Designing an antibody against a cold-shock protein

This site on a cold-shock protein from Pseudomonadota poses a mixed chemical problem: exposed aromatic rings on its strands lie beside loops bearing both positive and negative charges. A binder has to cover greasy surface without stranding charged groups away from water. Every structure and binding outcome here is computed, and none is measured.

Target: MPNGRVKWFNDLKGFGFIEPDGGGPDIFAHFSAIAMEGFKTLKEGARVSYEVNEGPKGLLATNIRTADASPVASSEAPPAA

Starting antibody Fv: VH: QVQLVQSGAEVKKPGSSVKVSCKASGGNFISNSYSWVRQAPGQGLEWMGWIIPIADITNYAQKFQGRVIITADESSNTAYMELNSLKSEDTAVYYCAKDRNGRPRRHAGDDPDDEEIWGQGTMVTVSS VL: DIVLTQTPLSLPVSLGDQASISCRSSQSLLQSNGVTYLHWYLQKPGQSPKLLIYKVSERYSGVPDRFSGSGSGTDFTLKISRVEAEDLGVYFCSQEIDRSSRTFGAGTKLELK

This is the structural model for those sequences.
């Protein structure tokens, strides 16, 4: 699964771009491709995993997930929620 | 730095079609979204739809569904709005607008694509 | 469709007055993410509309601090603390709650007495 960081995301139009960790062109992210409940959105700077597909005019992300898993037993998460 | 220049005024007969162009300069055309909004003389604003060119995603207001076609041509950096089956009540100024990308800045004013920009408007008159 | 009702439709003022414009929505504009997508635009005579306030209270770049927005749920207000000549024109509220549609209020004309 490719990983990256949200470059920006426009809540009003429901799209933005992901900067891939390995470099290369920005990846288009539409809210319909975000794997979450409720209002689907991304925060700038958030860590994400995703799949990459060729779109009509560029690279598109699908199955976008935020990196929200806490480490188990081997490290301590910050006290924040 | 992004600028939107629209095609010139048009006079049309009822039942015909009009296609208004909106040429962008500056910024990254395919990575922005573009909205179309019209305003009848002396009236308020009416949103018609938008397009996200990179993914060819369109969204139309229900009132115009079936009559409006919004397209984009990345080779010319131009968005288009076509309105079919024109009626006299379609007489209006038609605006294109580039939406904000909403990017928070590390340095204020660094991203020219983070501005909402409107074209100058195109008057379309529908009369017999 | 979400209807936005602006009051008043015409607001005569003297320069230096405080002005207050109301926008009422037919349903709550509060999204489940806690954000309210209610915006304000100014259209001066012969010009395209310009964004003033987004997300209820956020001033757009270059907008003077005499403009302020407030409200929640269904009731929203735009205030101008001291009206200047350049503020005259028609003010519109706008909403984008579901990302698939957008509506505008009918407008409030701010004009000299």
């Amino acid at each position: 699964m490719p990983n990256g960081r949200v470059k920006w995301f426009n809540d009003l139009k429901g799209f933005g771009f992901i900067e891939p960790d390995g470099g290369g062109p920005d990846i288009f992210a539409h809210f319909s491709a975000i794997a979450m409940e409720g209002f689907k959105t991304l925060k700038e700077g958030a860590r994400v995993s995703y799949e990459v597909n060729e779109g009509p005019k560029g690279l598109l992300a699908t199955n976008i997930r935020t990196a929200d898993a806490s480490p188990v037993a081997s490290s301590e998460a910050p006290p924040a929620a | 730095q992004v600028q939107l220049v629209q095609s010139g005024a048009e006079v049309k007969k009822p039942g015909s079609s009009v296609k208004v162009s909106c040429k962008a300069s500056g910024g990254n055309f395919i990575s922005n979204s573009y909205s179309w909004v019209r305003q009848a003389p002396g009236q308020g604003l009416e949103w018609m739809g938008w397009i996200i060119p990179i993914a060819d995603i369109t969204n139309y207001a229900q009132k115009f569904q079936g009559r409006v076609i919004i397209t984009a041509d990345e080779s010319s950096n131009t968005a288009y709005m076509e309105l079919n089956s024109l009626k006299s009540e379609d007489t209006a100024v038609y605006y294109c607008a580039k939406d904000r990308n909403g990017r928070p800045r590390r340095h204020a004013g660094d991203d020219p694509d983070d501005e909402e920009i409107w074209g100058q408007g195109t008057m379309v008159t529908v009369s017999s | 469709d979400i209807v936005l009702t602006q009051t008043p439709l015409s607001l005569p003022v003297s320069l230096g007055d405080q002005a207050s414009i109301s926008c009422r929505s037919s349903q709550s504009l509060l999204q489940s993410n806690g954000v309210t997508y209610l915006h304000w635009y100014l259209q001066k005579p012969g010009q395209s509309p310009k964004l003033l306030i987004y997300k209820v209270s956020e001033r757009y770049s270059g907008v003077p601090d005499r403009f302020s927005g407030s409200g929640s749920g269904t009731d929203f207000t735009l205030k101008i603390s001291r009206v200047e000549a350049e503020d005259l024109g028609v003010y519109f509220c706008s909403q984008e709650i579901d990302r698939s549609s957008r509506t505008f209020g009918a407008g409030t004309k701010l004009e000299l007495k």

Numbering runs sequentially along each chain. Antibody residues are marked heavy or light, and all others belong to the target. Each variant is compared with the template, the best design up to that point.

Variant 1. What does light R99→K do to binding? Prediction: it weakens binding, so the template stays. In CDR-L3, the arginine hydrogen-bonds to the backbone of D11 and K40 and rests against G14, F31 and F39. Lysine touches L12, K13 and F31 but loses those bonds. Charge alone apparently cannot replace arginine's broad, flat group of hydrogen-bond donors.

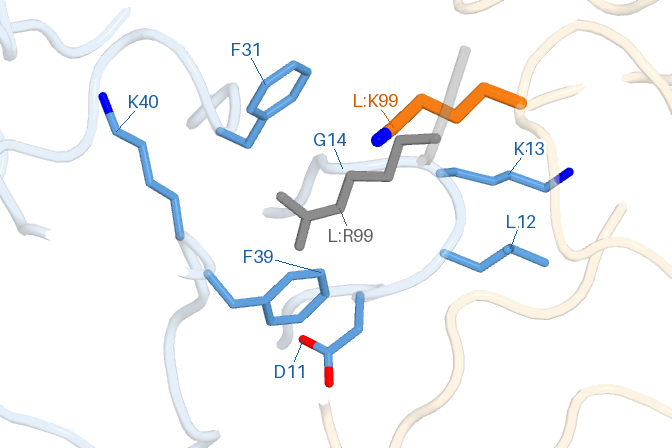
Light R99→K near D11, F31, F39 and K40, with the old side chain gray, the new one orange and target residues blue. Only one of the repeated predictions is pictured each time, with dashes for its possible hydrogen bonds; a bond that most other predictions lack is treated as absent in the text.

Variant 2. Is binding lower or higher after heavy S31→K, G102→E and P104→S? Prediction: higher, and this becomes the template. In CDR-H1, heavy K31 keeps the F17 contact and adds a salt bridge to D26, despite the like charge of K7 nearby. In CDR-H3, heavy E102 gains a backbone hydrogen bond to N10 and touches L12, while position 104 still only grazes E44. No single change can be credited.

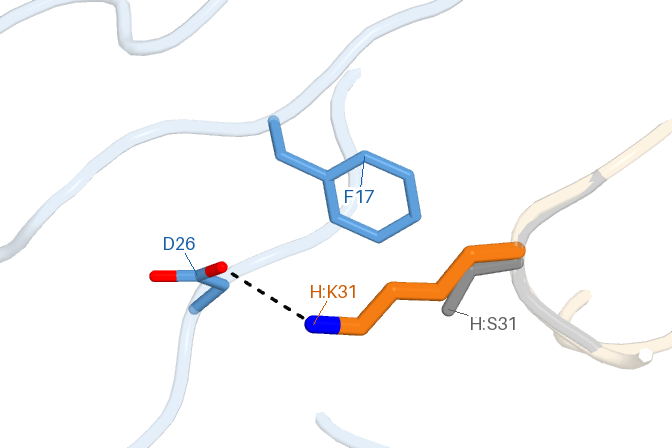
Heavy S31→K with F17 and D26.

Variant 3. Is heavy P53→W tolerated without loss of affinity? Prediction: yes, affinity is about the same, and the template stays. This CDR-H2 proline only brushes K57. Tryptophan lies against it and adds a backbone hydrogen bond, while heavy D56 engages P56 and K57. The extra contacts bring no clear benefit.

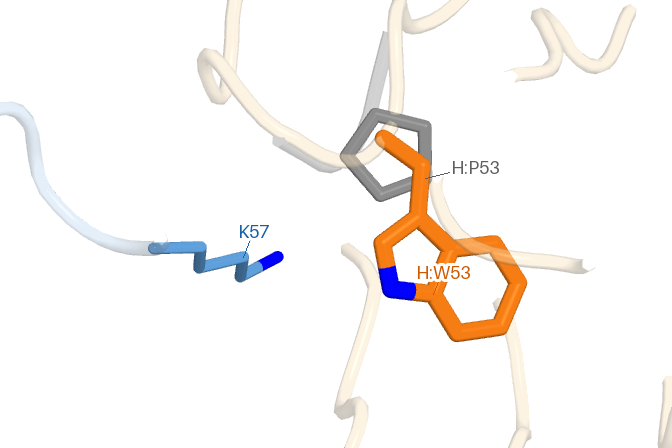
Heavy P53→W with K57.

Variant 4. Are heavy N32→G, light Y37→V and light E96→W bad news for binding? Prediction: yes, binding suffers, and all are dropped. Heavy position 32 hardly meets F15 either way. Light V37 loses the tyrosine's contact with L12, and light W96 touches L12 and K13 but cannot keep the glutamate's salt bridge to K13. The pose also shifts, making blame hard to assign.

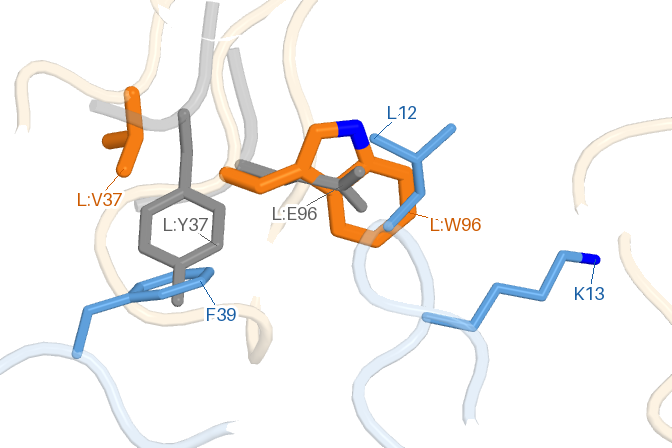
Light E96→W and Y37→V with L12, K13 and F39, the old binder overlaid on the new pose.

Variant 5. Is heavy R105→Y likely to strengthen binding? Prediction: no, it is about neutral and is not kept. The CDR-H3 arginine has no stable partner, whereas tyrosine reaches K43 and E44, and heavy S104 meets F9 and D11. These contacts may be too peripheral to matter.

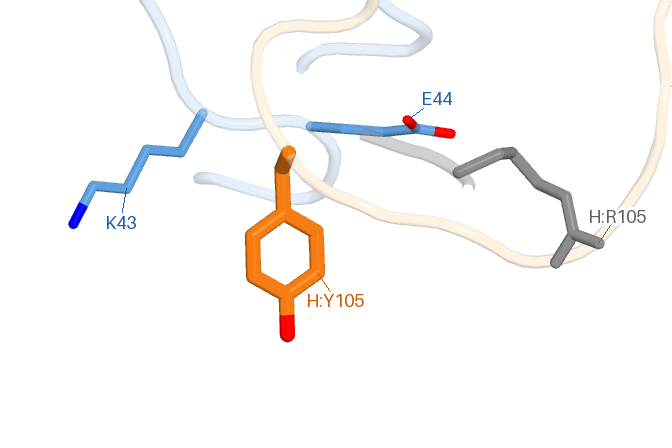
Heavy R105→Y with K43 and E44, the old binder overlaid on the new pose.

Variant 6. Does the heavy I52→V variant retain less affinity than the template? Prediction: yes, it retains less and is discarded. Both side chains touch F15 and F28 from CDR-H2, so the contacts alone do not explain the loss. Valine, one carbon smaller, plausibly fills the space against the rings less well.

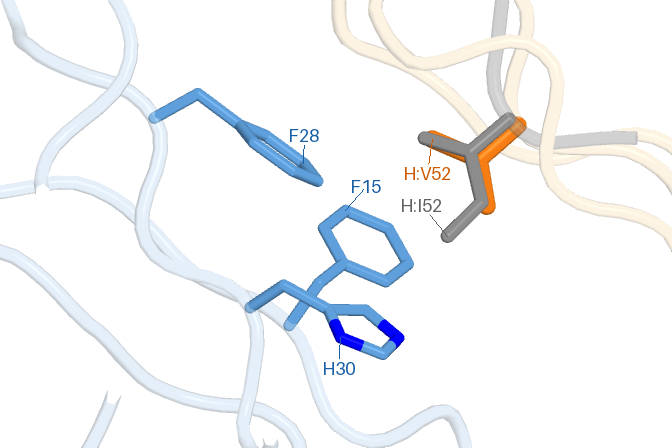
Heavy I52→V with F15, F28 and H30.

Variant 7. What consequence does light D98→I have? Prediction: binding becomes stronger, and the change enters the template. The CDR-L3 aspartate has no lasting contact, while isoleucine settles against L12 and F39. Neighbouring light R99 also gains a backbone-to-backbone hydrogen bond with L12. A greasy side chain probably suits this nonpolar patch better than a charge.

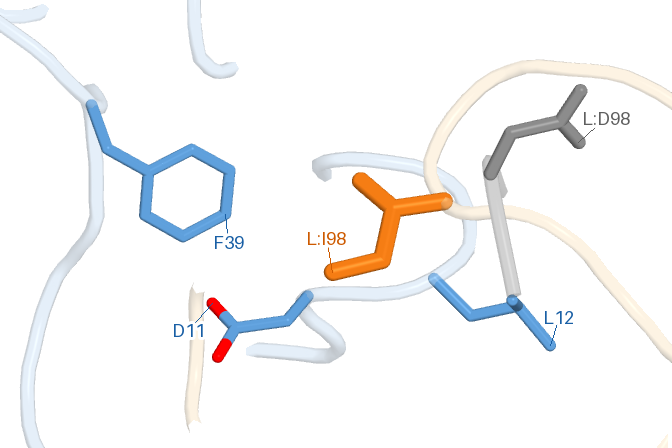
Light D98→I with D11, L12 and F39, the old binder overlaid on the new pose.

Variant 8. Is binding lower or higher after heavy S33→Q, light N33→H and light R99→Y? Prediction: lower, so the template stands. Heavy Q33 keeps the contacts with K13 and F15, but light H33 loses the hydrogen bond to D11. Light Y99 gives up the D11 salt bridge, the bonds to the D11 and K40 backbone, and the F39 contact. Losing partners for D11 is a plausible cause, though no change is isolated.

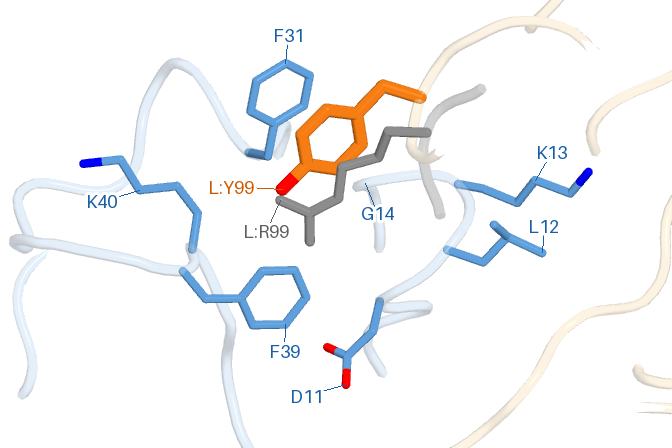
Light R99→Y with D11, F31, F39 and K40.

Variant 9. Are heavy I52→E, heavy R100→E and light I98→P tolerated together? Prediction: no, much affinity is lost, and none is kept. Heavy E52 holds on to F15 but loses F28, bringing a charge to an aromatic surface. Heavy E100 gains a backbone hydrogen bond to N10, and light P98 still touches L12 and F39. The charge beside the rings is a suspect, but any of the changes could contribute.

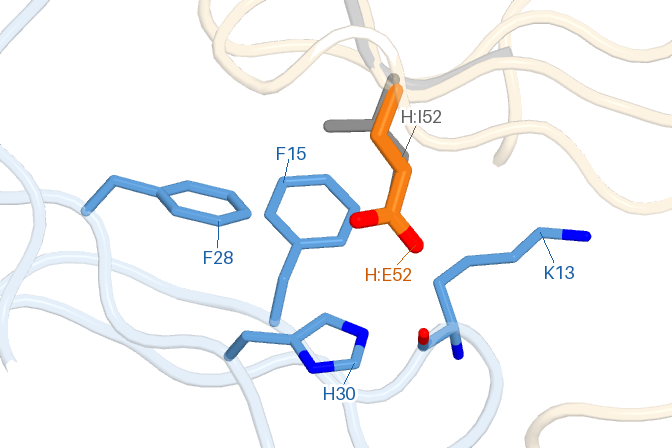
Heavy I52→E with K13, F15, F28 and H30.

Variant 10. Is light Y37→D bad news for binding? Prediction: yes, binding weakens, and the tyrosine stays. Both residues touch L12 from CDR-L1, but light N33 loses its hold on D11. A small acid is probably a poor cover for leucine and may repel D11.

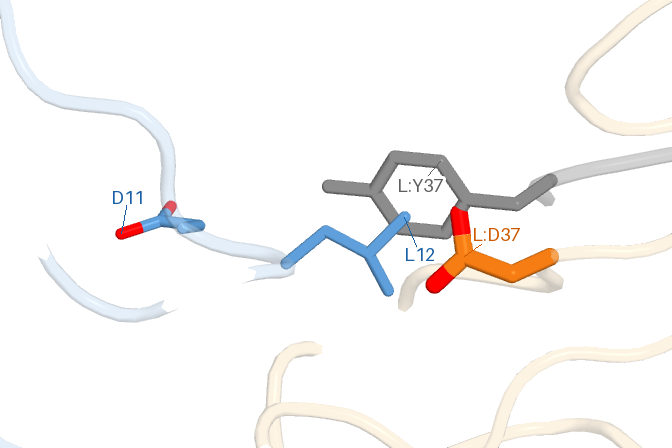
Light Y37→D with D11 and L12.

Variant 11. Is heavy R103→K likely to strengthen binding? Prediction: no, it makes little difference, and the template stays. Either side chain lies against W8, and heavy S104 gains a hydrogen bond to E44. A long, positively charged side chain of either kind seems to suit the tryptophan ring.

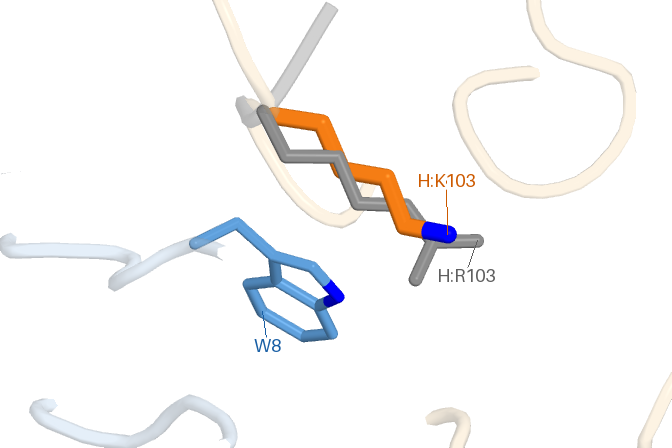
Heavy R103→K with W8.

Variant 12. Does the heavy D99→F variant retain less affinity? Prediction: yes, and it is set aside. The CDR-H3 aspartate forms a salt bridge with K13, which phenylalanine scarcely reaches. Removing the lysine's counter-charge probably accounts for the loss.

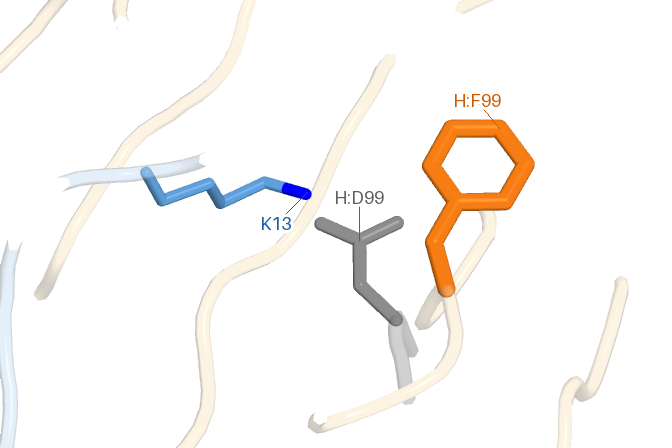
Heavy D99→F with K13.

Variant 13. What does light R99→K do on the present template? Prediction: binding becomes weaker, so the arginine remains. Lysine keeps the backbone bond with L12 and touches G14 and F31. It loses F39, the D11 salt bridge and the bonds to the D11 and K40 backbone, again suggesting that arginine's shape matters.

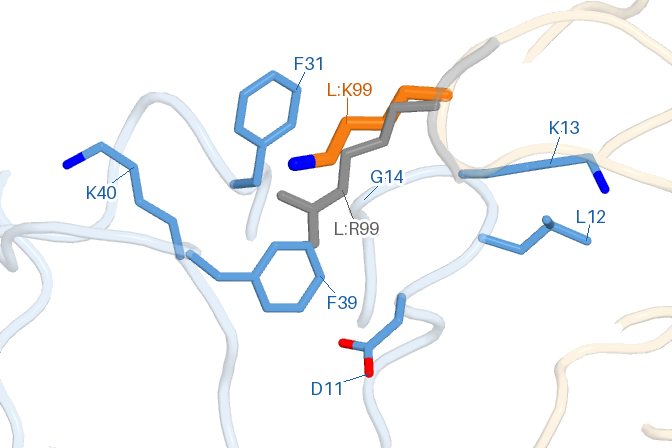
Light R99→K with D11, L12, F31, F39 and K40.

Variant 14. Is binding lower or higher after heavy P53→V? Prediction: higher, and this is the new template. Valine rests against K57, which proline only skims, while heavy I54 gains contact with K57 and heavy D56 with P56. A compact side chain may help seat the loop, but tryptophan made similar contacts without a gain, so the explanation is incomplete.

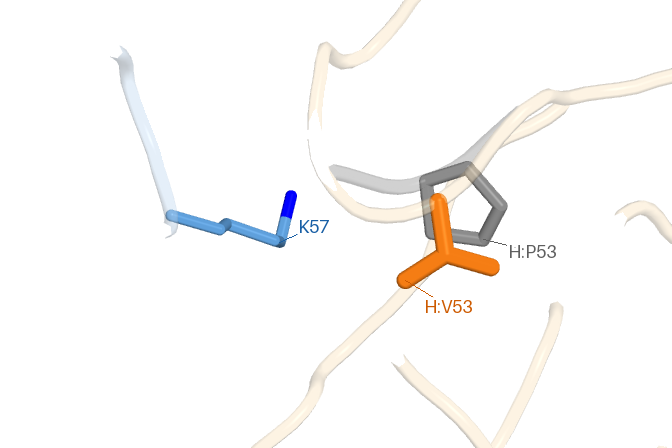
Heavy P53→V with K57.

Variant 15. Is heavy I54→Y tolerated without loss of affinity? Prediction: yes, with affinity essentially unchanged, and it is not adopted. Tyrosine keeps the contacts with F17, F28, K57 and G58, reaches L60 and hydrogen-bonds to the L59 backbone. The isoleucine's backbone bond with K57 goes, as does the contact between heavy D56 and P56, so gains and losses may cancel.

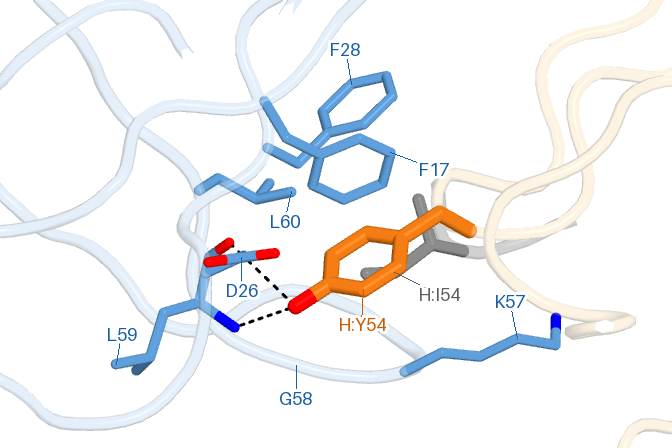
Heavy I54→Y with F17, F28, K57, L59 and L60.

Variant 16. Is heavy E102→G bad news for binding? Prediction: no, it is roughly neutral, and the template stands. Both residues have only a fleeting contact with N10. Heavy R103 gains a salt bridge to E44, while heavy V53 loses K57. The glutamate from variant 2 appears dispensable in this template.

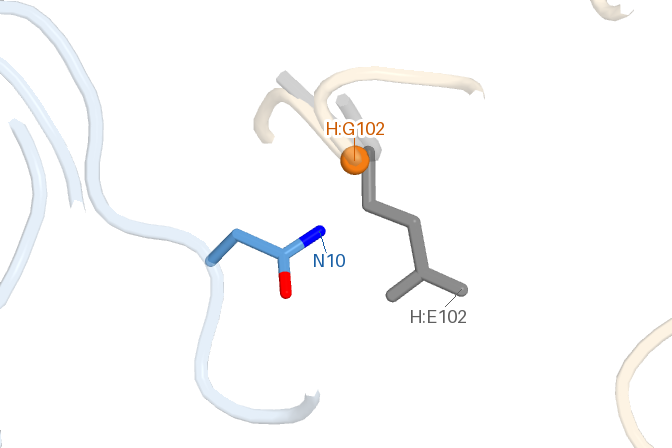
Heavy E102→G with N10.

Variant 17. Are heavy I52→E, heavy V53→A and light S32→N likely to strengthen binding? Prediction: no, they weaken it greatly and are dropped. Heavy E52 again loses F28. Heavy A53 trades its snug contact with K57 for a backbone hydrogen bond, and light N32 loses a faint contact with F39. Both variants carrying heavy E52 fare badly, which implicates it without isolating it.

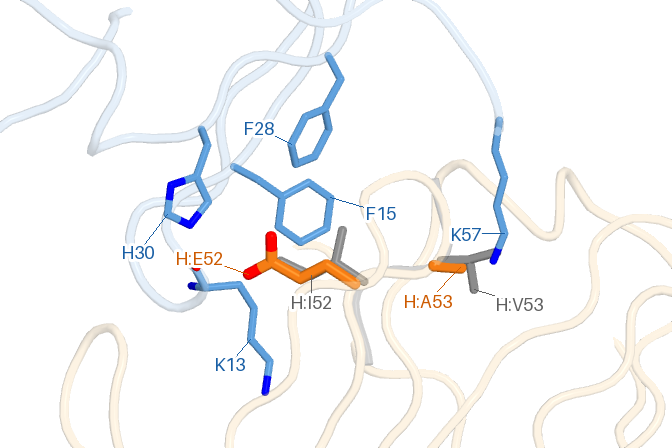
Heavy I52→E and V53→A with F15, F28 and K57.

The best design is variant 14, predicted to bind far better than the start, with a confidently modelled interface. It carries heavy S31→K, P53→V, G102→E and P104→S, plus light D98→I.

Final design: VH: QVQLVQSGAEVKKPGSSVKVSCKASGGNFIKNSYSWVRQAPGQGLEWMGWIIVIADITNYAQKFQGRVIITADESSNTAYMELNSLKSEDTAVYYCAKDRNERSRRHAGDDPDDEEIWGQGTMVTVSS VL: DIVLTQTPLSLPVSLGDQASISCRSSQSLLQSNGVTYLHWYLQKPGQSPKLLIYKVSERYSGVPDRFSGSGSGTDFTLKISRVEAEDLGVYFCSQEIIRSSRTFGAGTKLELK

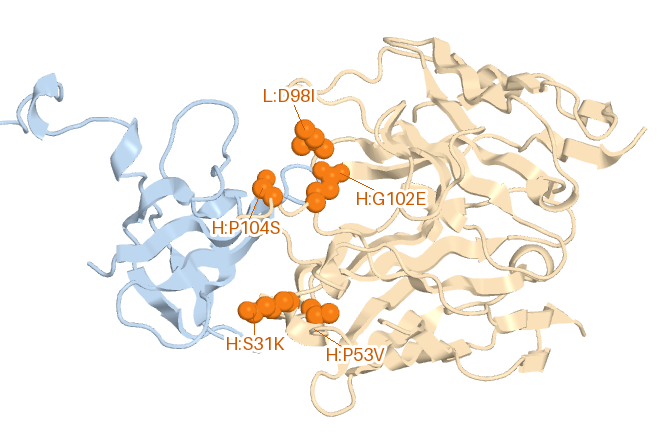
The final complex, with the target pale blue, the binder pale orange and side chains that differ from the start as orange spheres.

What does this target want from a binder? The predictions favor hydrophobic cover for F15, F17 and F28, with isoleucine at heavy 52 and isoleucine or tyrosine at heavy 54. They favor valine at heavy 53 beside K57, and isoleucine at light 98 and tyrosine at light 37 around L12.

Among the polar contacts, they favor arginine at light 99 for D11 and the K40 backbone, and aspartate at heavy 99 for K13. Lysine at heavy 31 pairs with D26, although its own contribution is untested. Heavy 103 accepts arginine or lysine against W8, and heavy 102 and 105 appear more forgiving.

The predictions argue against shrinking heavy I52, placing acids against the aromatic strands or at light 37, replacing light R99 even with lysine, and removing the acid that pairs with K13. Extra contacts from a larger side chain do not by themselves improve predicted binding.